Editing a minibinder against an SRPBCC family protein from Halobacteriales

Target sequence: MASLPRIERTPDGRRLVVDRVVGADADTVWRTLTDTEQWPEWGPSVTAVRSRHRYVEPGARGEVQVAGGPWIPFEVETCGNYRWTWRVAEIPATGHAVTPLGEDRSRVAFEIPLLAGGYAVVCHRALDRIASIAENDELSTE

Starting binder sequence: QRLSPEERRAFRRFRRFFLDDVEEFERRFAGEDDEDLRLVRRFVREFLRRLDEGDPDFVRIAMALV

Computed backbone of the complex, before any changes:
Amino acid sequence: MASLPRIERTPDGRRLVVDRVVGADADTVWRTLTDTEQWPEWGPSVTAVRSRHRYVEPGARGEVQVAGGPWIPFEVETCGNYRWTWRVAEIPATGHAVTPLGEDRSRVAFEIPLLAGGYAVVCHRALDRIASIAENDELSTE
Amino acid sequence: QRLSPEERRAFRRFRRFFLDDVEEFERRFAGEDDEDLRLVRRFVREFLRRLDEGDPDFVRIAMALV
């Protein structure tokens, strides 16, 4: 279940954080967040991705197609310790973080720049999609 | 730089999806009265106002920031 949005301190300063608990371990959720092939499934505005790196890593670059229209360049800034950040059109965009809660549960969070705080509603929807993907992936590895 | 026909169609889709997300968000948090939630609602109203002003550069960037 998603929690209420909260302003919290992150390594990049204060951000609006939206999160939820996911019934999958942290590595499974992390894979869902970092696998660029899955971005169109959970990122509602992202309809396609072009990248030489399937999985996010520091300095990874590419383009995202938004809403079936323009292709916008991105660069991953930080990626490690279950957290990654990026710039889109050279503007700092969302942060993405996973916190392990045990062997079969995790907390997934978006960290939203305050000037883009209206994105909380988009990220709220994305959290549910991420949970669905990750929970299905964990079941399929039986 | 004017939005191309393809960009205008993408913008209409994005705006429709964004409004659907607003509606779902408001349904999920109906009855909650919290300082941070009030701030989110203000940001959403300001975001929609900026989109409706129609500046092409803002619209392109706004579609990408998830």

All structures and binding outcomes here are computed, and none has been tested by experiment.

Round 1. Q: Binder R28, in helix 1, touches target H124 and forms a salt bridge with D128. In helix 2, binder D36 meets target R6 and hydrogen-bonds to the I7 backbone, while binder L39 grazes I7. What follows from R to H at position 28, D to F at position 36 and L to M at position 39? A: Predicted affinity is lower, so the starting design remains the running best. H28 reaches target M1, A2 and H124, F36 lies against target P5, R6 and I7, and M39 grazes target L16. Losing the salt bridge and the bond to I7 may contribute, though no edit is isolated.

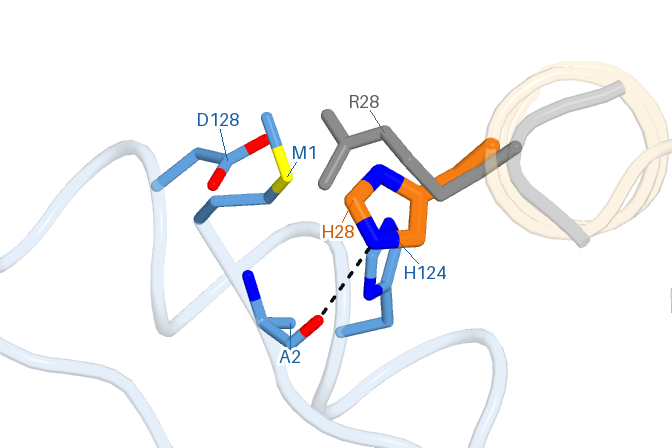
R to H at position 28, with the old side chain gray, the new one orange and target M1, A2, H124 and D128 blue. Here and below, any dashes link polar atoms that lie close in one sampled model; a bond that most other predictions lack is treated as absent in the text.

Round 2. Q: Binder V40, in helix 2, sits against target P5, L16 and A120. How does V to L at position 40 fare? A: It underperforms in silico and is dropped. L40 keeps only the P5 contact, which suggests that the longer side chain fits this spot differently despite being just as nonpolar.

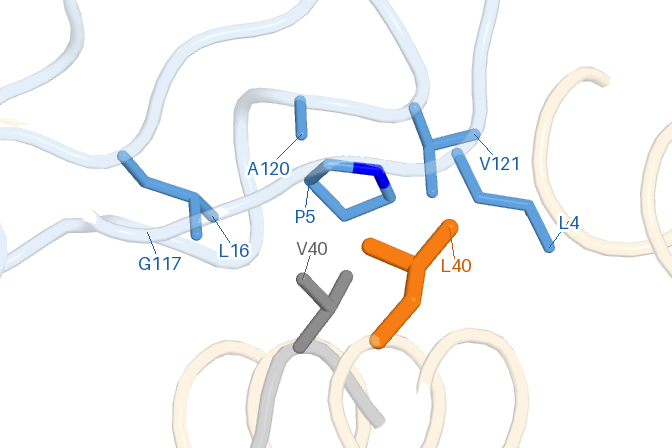
V to L at position 40, near target P5, L16 and A120.

Round 3. Q: Binder V40 touches target P5, L16 and A120, and binder F43, also in helix 2, touches target G117. The binder's terminal V66 meets target Y119 and V122 and makes backbone hydrogen bonds with W86 and T94. What comes of V to L at position 40, F to M at position 43 and V to N at position 66? A: Computed binding goes up, and all three edits enter the running best. L40 touches target P5, and M43 spans target L16 and G117. N66 lies against target W42, V46 and W86, with backbone hydrogen bonds to T94, H96 and Y119. Since L40 alone underperforms, the gain plausibly involves M43 or the rearranged bonding at N66.

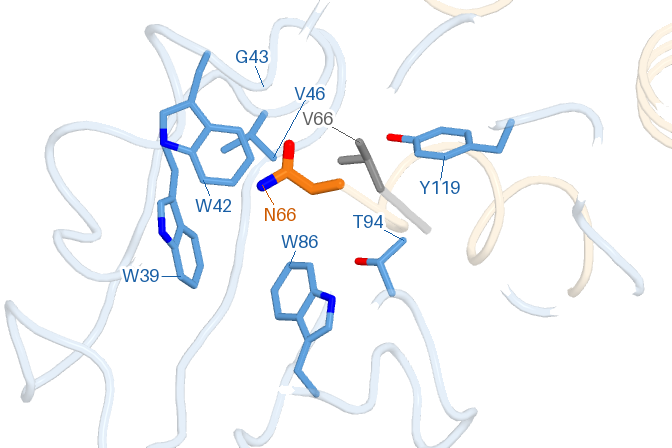
V to N at position 66, among target W42, V46, W86, T94 and Y119.

Round 4. Q: Binder F18, in helix 1, rests on target V121 and V122. What is the effect of F to W at position 18? A: The edit is predicted to be severely damaging. The binder cannot be placed reliably, so its new contacts are unknown. The larger ring may be hard to accommodate against these valines.

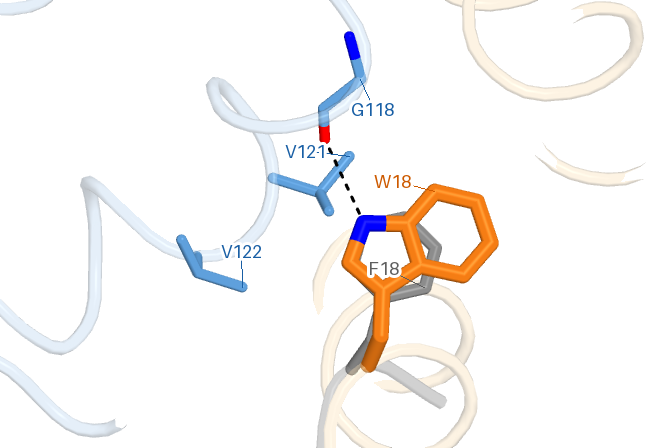
F to W at position 18, with target G118, V121 and V122.

Round 5. Q: Binder F47, in helix 2, covers target A116, G118 and Y119. What does F to L at position 47 do? A: Computed binding goes down, and F47 stays. Of those partners, leucine retains only G118, so the aromatic ring probably supplies the breadth needed to span this patch.

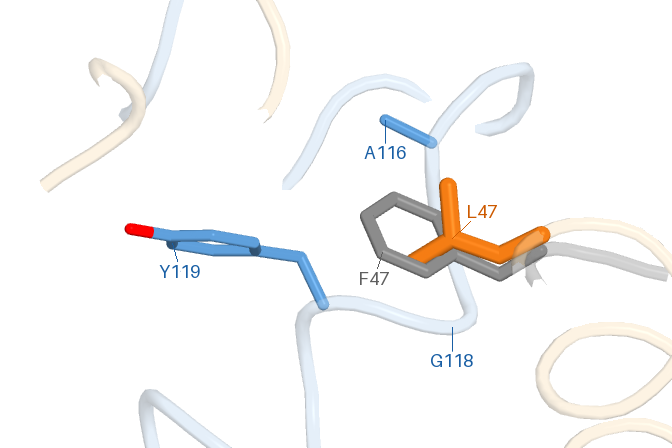
F to L at position 47, beside target A116, G118 and Y119.

Round 6. Q: Binder M43 contacts target L16 and G117. How does M to N at position 43 compare with the running best? A: Predicted affinity is much lower. N43 still meets G117 but loses L16, and a short polar amide is probably a poor substitute for a side chain that reaches this hydrophobic residue.

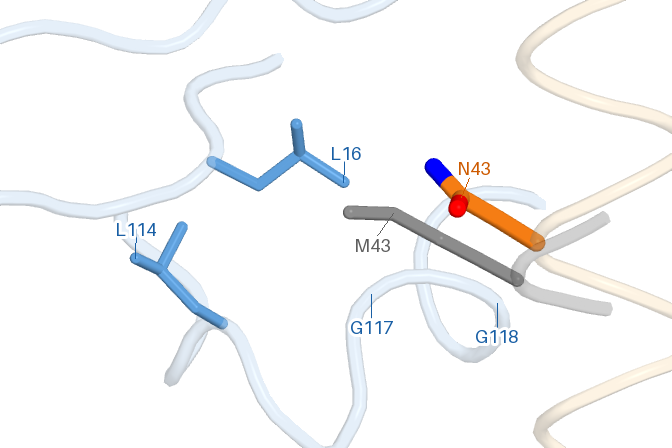
M to N at position 43, near target L16, L114, G117 and G118.

Round 7. Q: With binder F18 lying on target V121 and V122, what results from F to N at position 18? A: The variant underperforms badly in silico. No dependable model of the complex emerges, but the likely cost is the loss of a broad nonpolar surface against the valines.

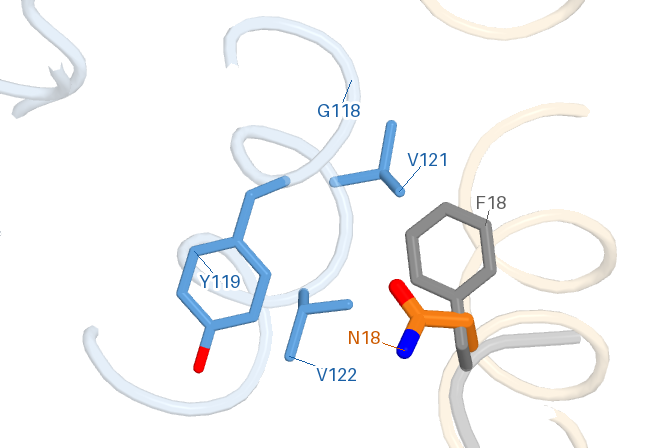
F to N at position 18, with target G118, Y119, V121 and V122.

Round 8. Q: Binder R13, in helix 1, touches target A67 and hydrogen-bonds to its backbone. What happens with R to H at position 13? A: This is predicted to be damaging, and R13 is retained. H13 has no consistent target partner, probably because histidine lacks the reach that lets arginine donate a hydrogen bond to this loop.

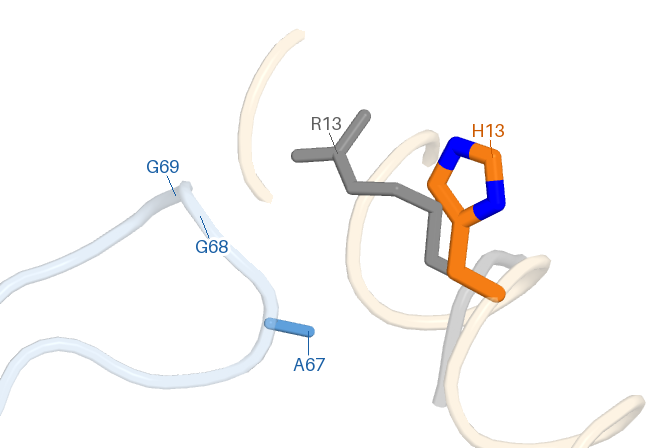
R to H at position 13, beside target A67, G68 and G69.

Round 9. Q: Binder E32, in the loop after helix 1, has no consistent target contact, while binder L37 in helix 2 touches target L4. How do E to D at position 32 and L to A at position 37 fare? A: The pair outperforms the running best in silico and is carried forward. D32 brushes L4, and A37 still touches it. Shorter side chains may sit more comfortably beside the target's N-terminal segment, but the contacts explain little and cannot separate the edits.

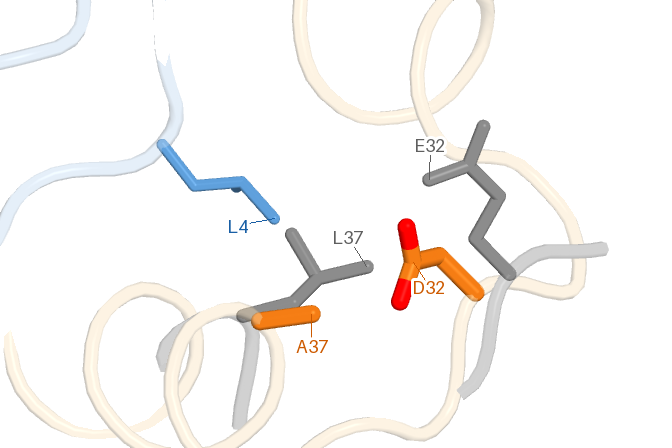
L to A at position 37 and E to D at position 32, around target L4.

Round 10. Q: Binder A10, in helix 1, touches target A67, and binder V44, in helix 2, skims target G118 and V121. What follows from A to S at position 10 and V to F at position 44? A: Computed binding goes down sharply, and neither edit is kept. S10 hydrogen-bonds to the target G69 backbone and F44 presses against G118 and V121, while binder R13 and A37 lose close contact with target A67 and L4, respectively. The added bulk or polarity may shift the binder enough to outweigh the new contacts.

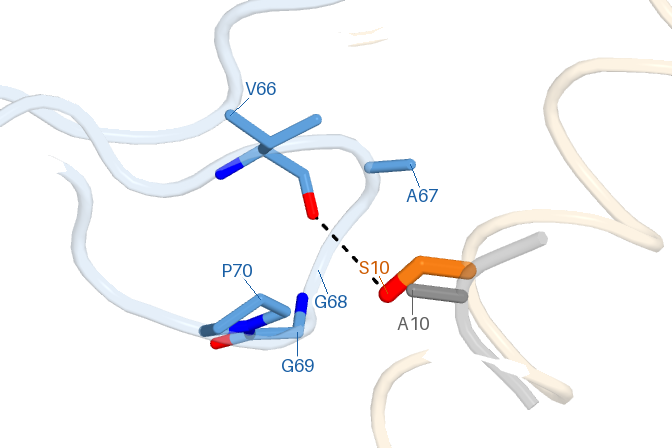
A to S at position 10, near target A67, G69 and P70.

Round 11. Q: Binder E7, early in helix 1, lies against target P70. What does E to Q at position 7 do? A: Predicted affinity is far lower, so E7 stays. Q7 still touches P70, and the contacts do not explain the drop. Because the edit removes a negative charge while nearly preserving shape, an electrostatic effect is possible.

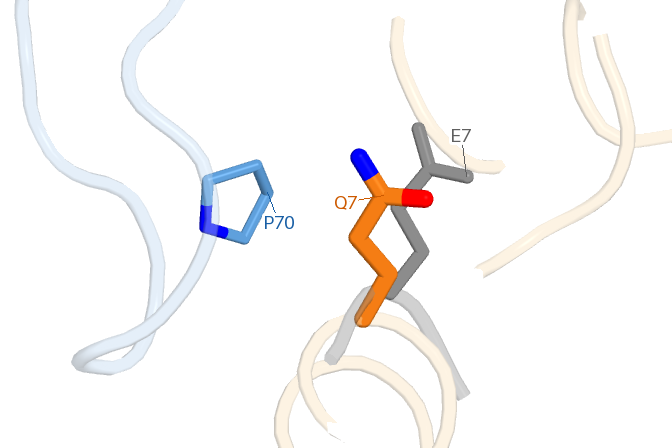
E to Q at position 7, beside target P70.

Round 12. Q: In helix 1, binder F18 touches target V121 and V122, and binder F25 touches V121. In helix 3, binder L65 meets target A93 and Y119 and makes a backbone hydrogen bond with T94. What comes of F to P at position 18, F to Y at position 25 and L to G at position 65? A: The combination is predicted to be highly damaging. It yields no trustworthy binding arrangement. Proline and glycine both tend to destabilize helices and here remove hydrophobic surface, though the blame cannot be apportioned.

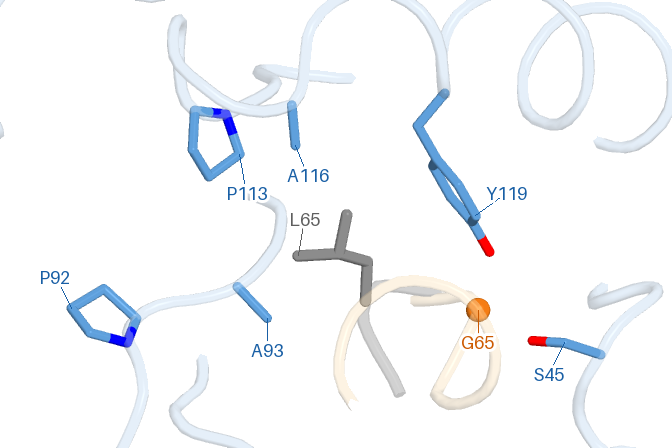
L to G at position 65, with the variant overlaid on the earlier design's pose, near target A93, A116 and Y119.

Round 13. Q: Binder F29, late in helix 1, touches target L4. Binder N66 meets target V46 and W86 and makes backbone hydrogen bonds with T94, H96 and Y119. How do F to Q at position 29 and N to V at position 66 fare? A: They underperform by a wide margin in silico. The binder's placement becomes uncertain. Valine at 66 is compatible with an interface in the starting design, so losing the nonpolar F29 contact may matter too.

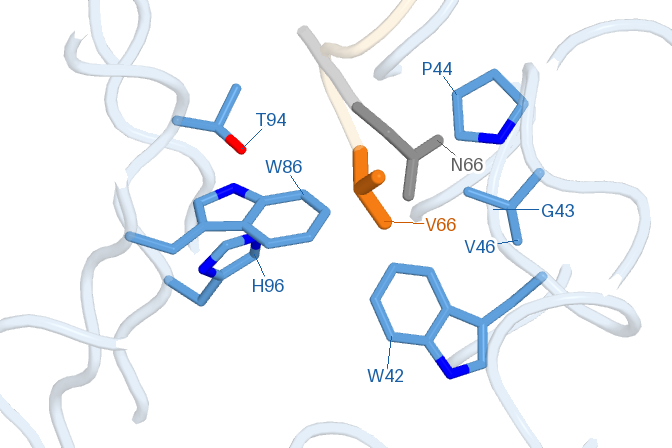
N to V at position 66, among target V46, W86, T94 and H96.

Round 14. Q: Binder R28 forms a salt bridge with target D128, binder L65 contacts target A93, T94 and Y119, and binder N66 contacts target V46, W86, T94, H96 and Y119. What results from R to T at position 28, L to F at position 65 and N to A at position 66? A: Computed binding goes down steeply, leaving the running best unchanged. The model is too uncertain to assign contacts. A lost charge pair, crowding at 65 and a shortened side chain at 66 are all possible causes.

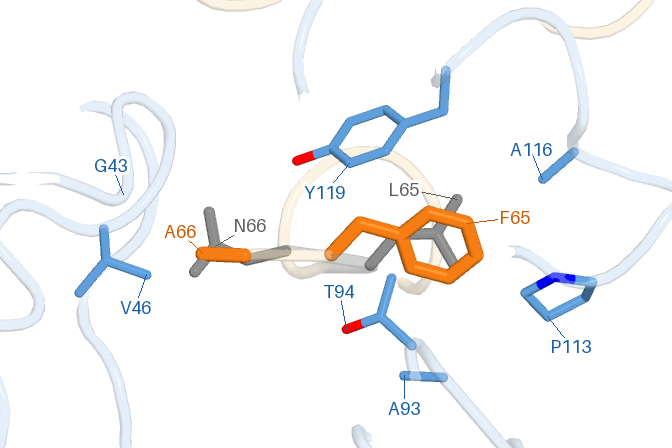
N to A at position 66 and L to F at position 65, near target V46, A93, T94 and Y119.

Round 15. Q: Binder D34, in the loop between helices 1 and 2, makes glancing contact with target L4. What is the effect of D to S at position 34? A: The edit is predicted to be advantageous and joins the running best. S34 touches L4 just as lightly, so the contacts offer no explanation. A change in the loop's charge or preferred shape could be responsible.

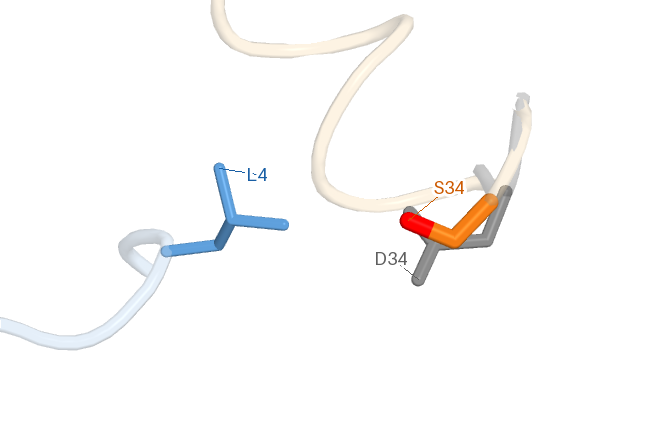
D to S at position 34, beside target L4.

Round 16. Q: Binder M43 sits against target L16 and G117. What happens with M to F at position 43, which restores the starting residue? A: It is predicted to be tolerated, with computed binding about unchanged, and the running best keeps M43. F43 holds both contacts and adds target I7 and L114. Either large nonpolar side chain seems to serve, which hints that N66 matters more than M43 in round 3.

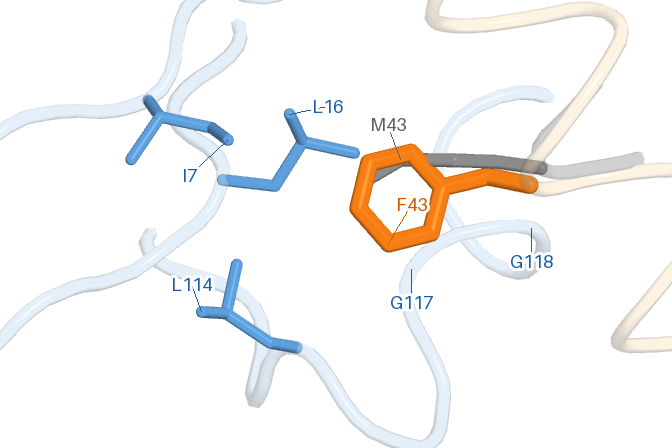
M to F at position 43, among target I7, L16, L114 and G117.

Round 17. Q: Along helix 1, binder E6 touches target G69, binder A10 touches target A67, and binder F14 touches target S45 and Y119. What follows from E to D at position 6, A to G at position 10 and F to A at position 14? A: Predicted affinity is much lower, and the edits are discarded. Only faint target contacts remain at these positions: D6 with G69 and P70, G10 with A67 and P70, and A14 with A67. Shrinking all three probably leaves this helix face underfilled, and glycine may also loosen the helix.

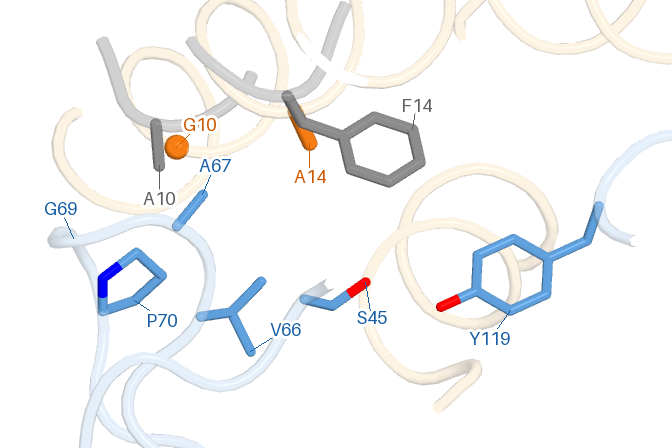
A to G at position 10 and F to A at position 14, near target S45, A67, P70 and Y119.

Round 18. Q: Binder R13 hydrogen-bonds to the target A67 backbone, binder F18 rests on target V121 and V122, and binder D36 touches target L4. How do R to H at position 13, F to W at position 18 and D to I at position 36 fare? A: The variant greatly underperforms in silico. H13 only grazes A67, W18 keeps the valines and hydrogen-bonds to the target G118 backbone, and I36 meets target L4 and P5. Binder F14, D21 and A37 lose close contact with target S45, R125 and L4, respectively. H13 and W18 each underperform alone, so both probably contribute.

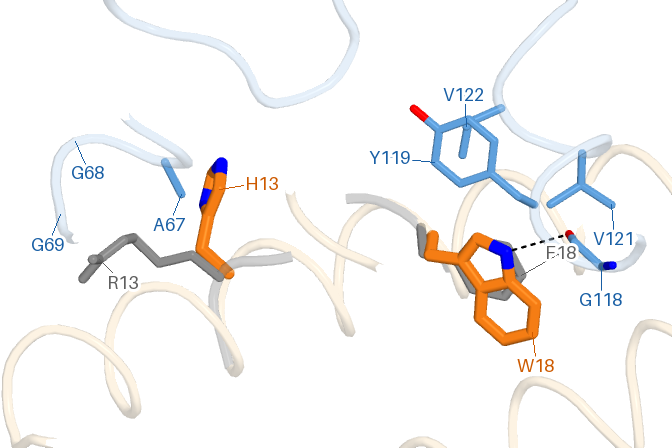
F to W at position 18 and R to H at position 13, with target A67, G118, V121 and V122.

The overall best design carries D32, S34, A37, L40, M43 and N66, from rounds 3, 9 and 15. Its predicted affinity is far higher than that of the starting design, and its interface is modelled with confidence.

Final binder sequence: QRLSPEERRAFRRFRRFFLDDVEEFERRFAGDDSEDARLLRRMVREFLRRLDEGDPDFVRIAMALN

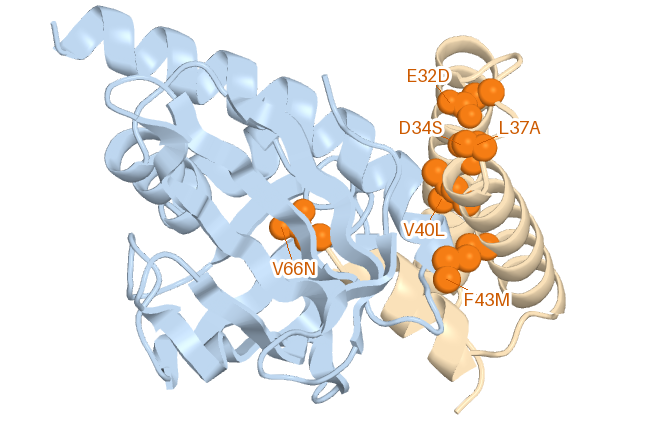
The whole final complex, with the target pale blue, the binder pale orange and side chains that differ from the start as orange spheres.

Against this target, the predictions favor a nonpolar binder face over target residues 116 to 122. That means phenylalanine at binder position 18 for target V121 and V122, phenylalanine at 47 for target A116, G118 and Y119, and methionine or phenylalanine at 43 for target L16 and G117. Binder F14, F25, F29 and L65 extend the nonpolar interface, although they are edited only in combinations.

Around this face, the predictions favor glutamate at binder position 7 beside target P70, arginine at 13 to reach the target A67 backbone, and probably asparagine at 66 near target W86, T94 and H96. Binder D21, never edited, forms a modelled salt bridge with target R125. Near target L4, they favor serine at 34 and the pairing of aspartate at 32 with alanine at 37.

They disfavor tryptophan or asparagine at 18, a short polar residue at 43, leucine at 47, histidine at 13, glutamine at 7, and shrinking positions 6, 10 and 14 together. Extra contacts alone, as with serine at 10 plus phenylalanine at 44, do not ensure higher predicted affinity.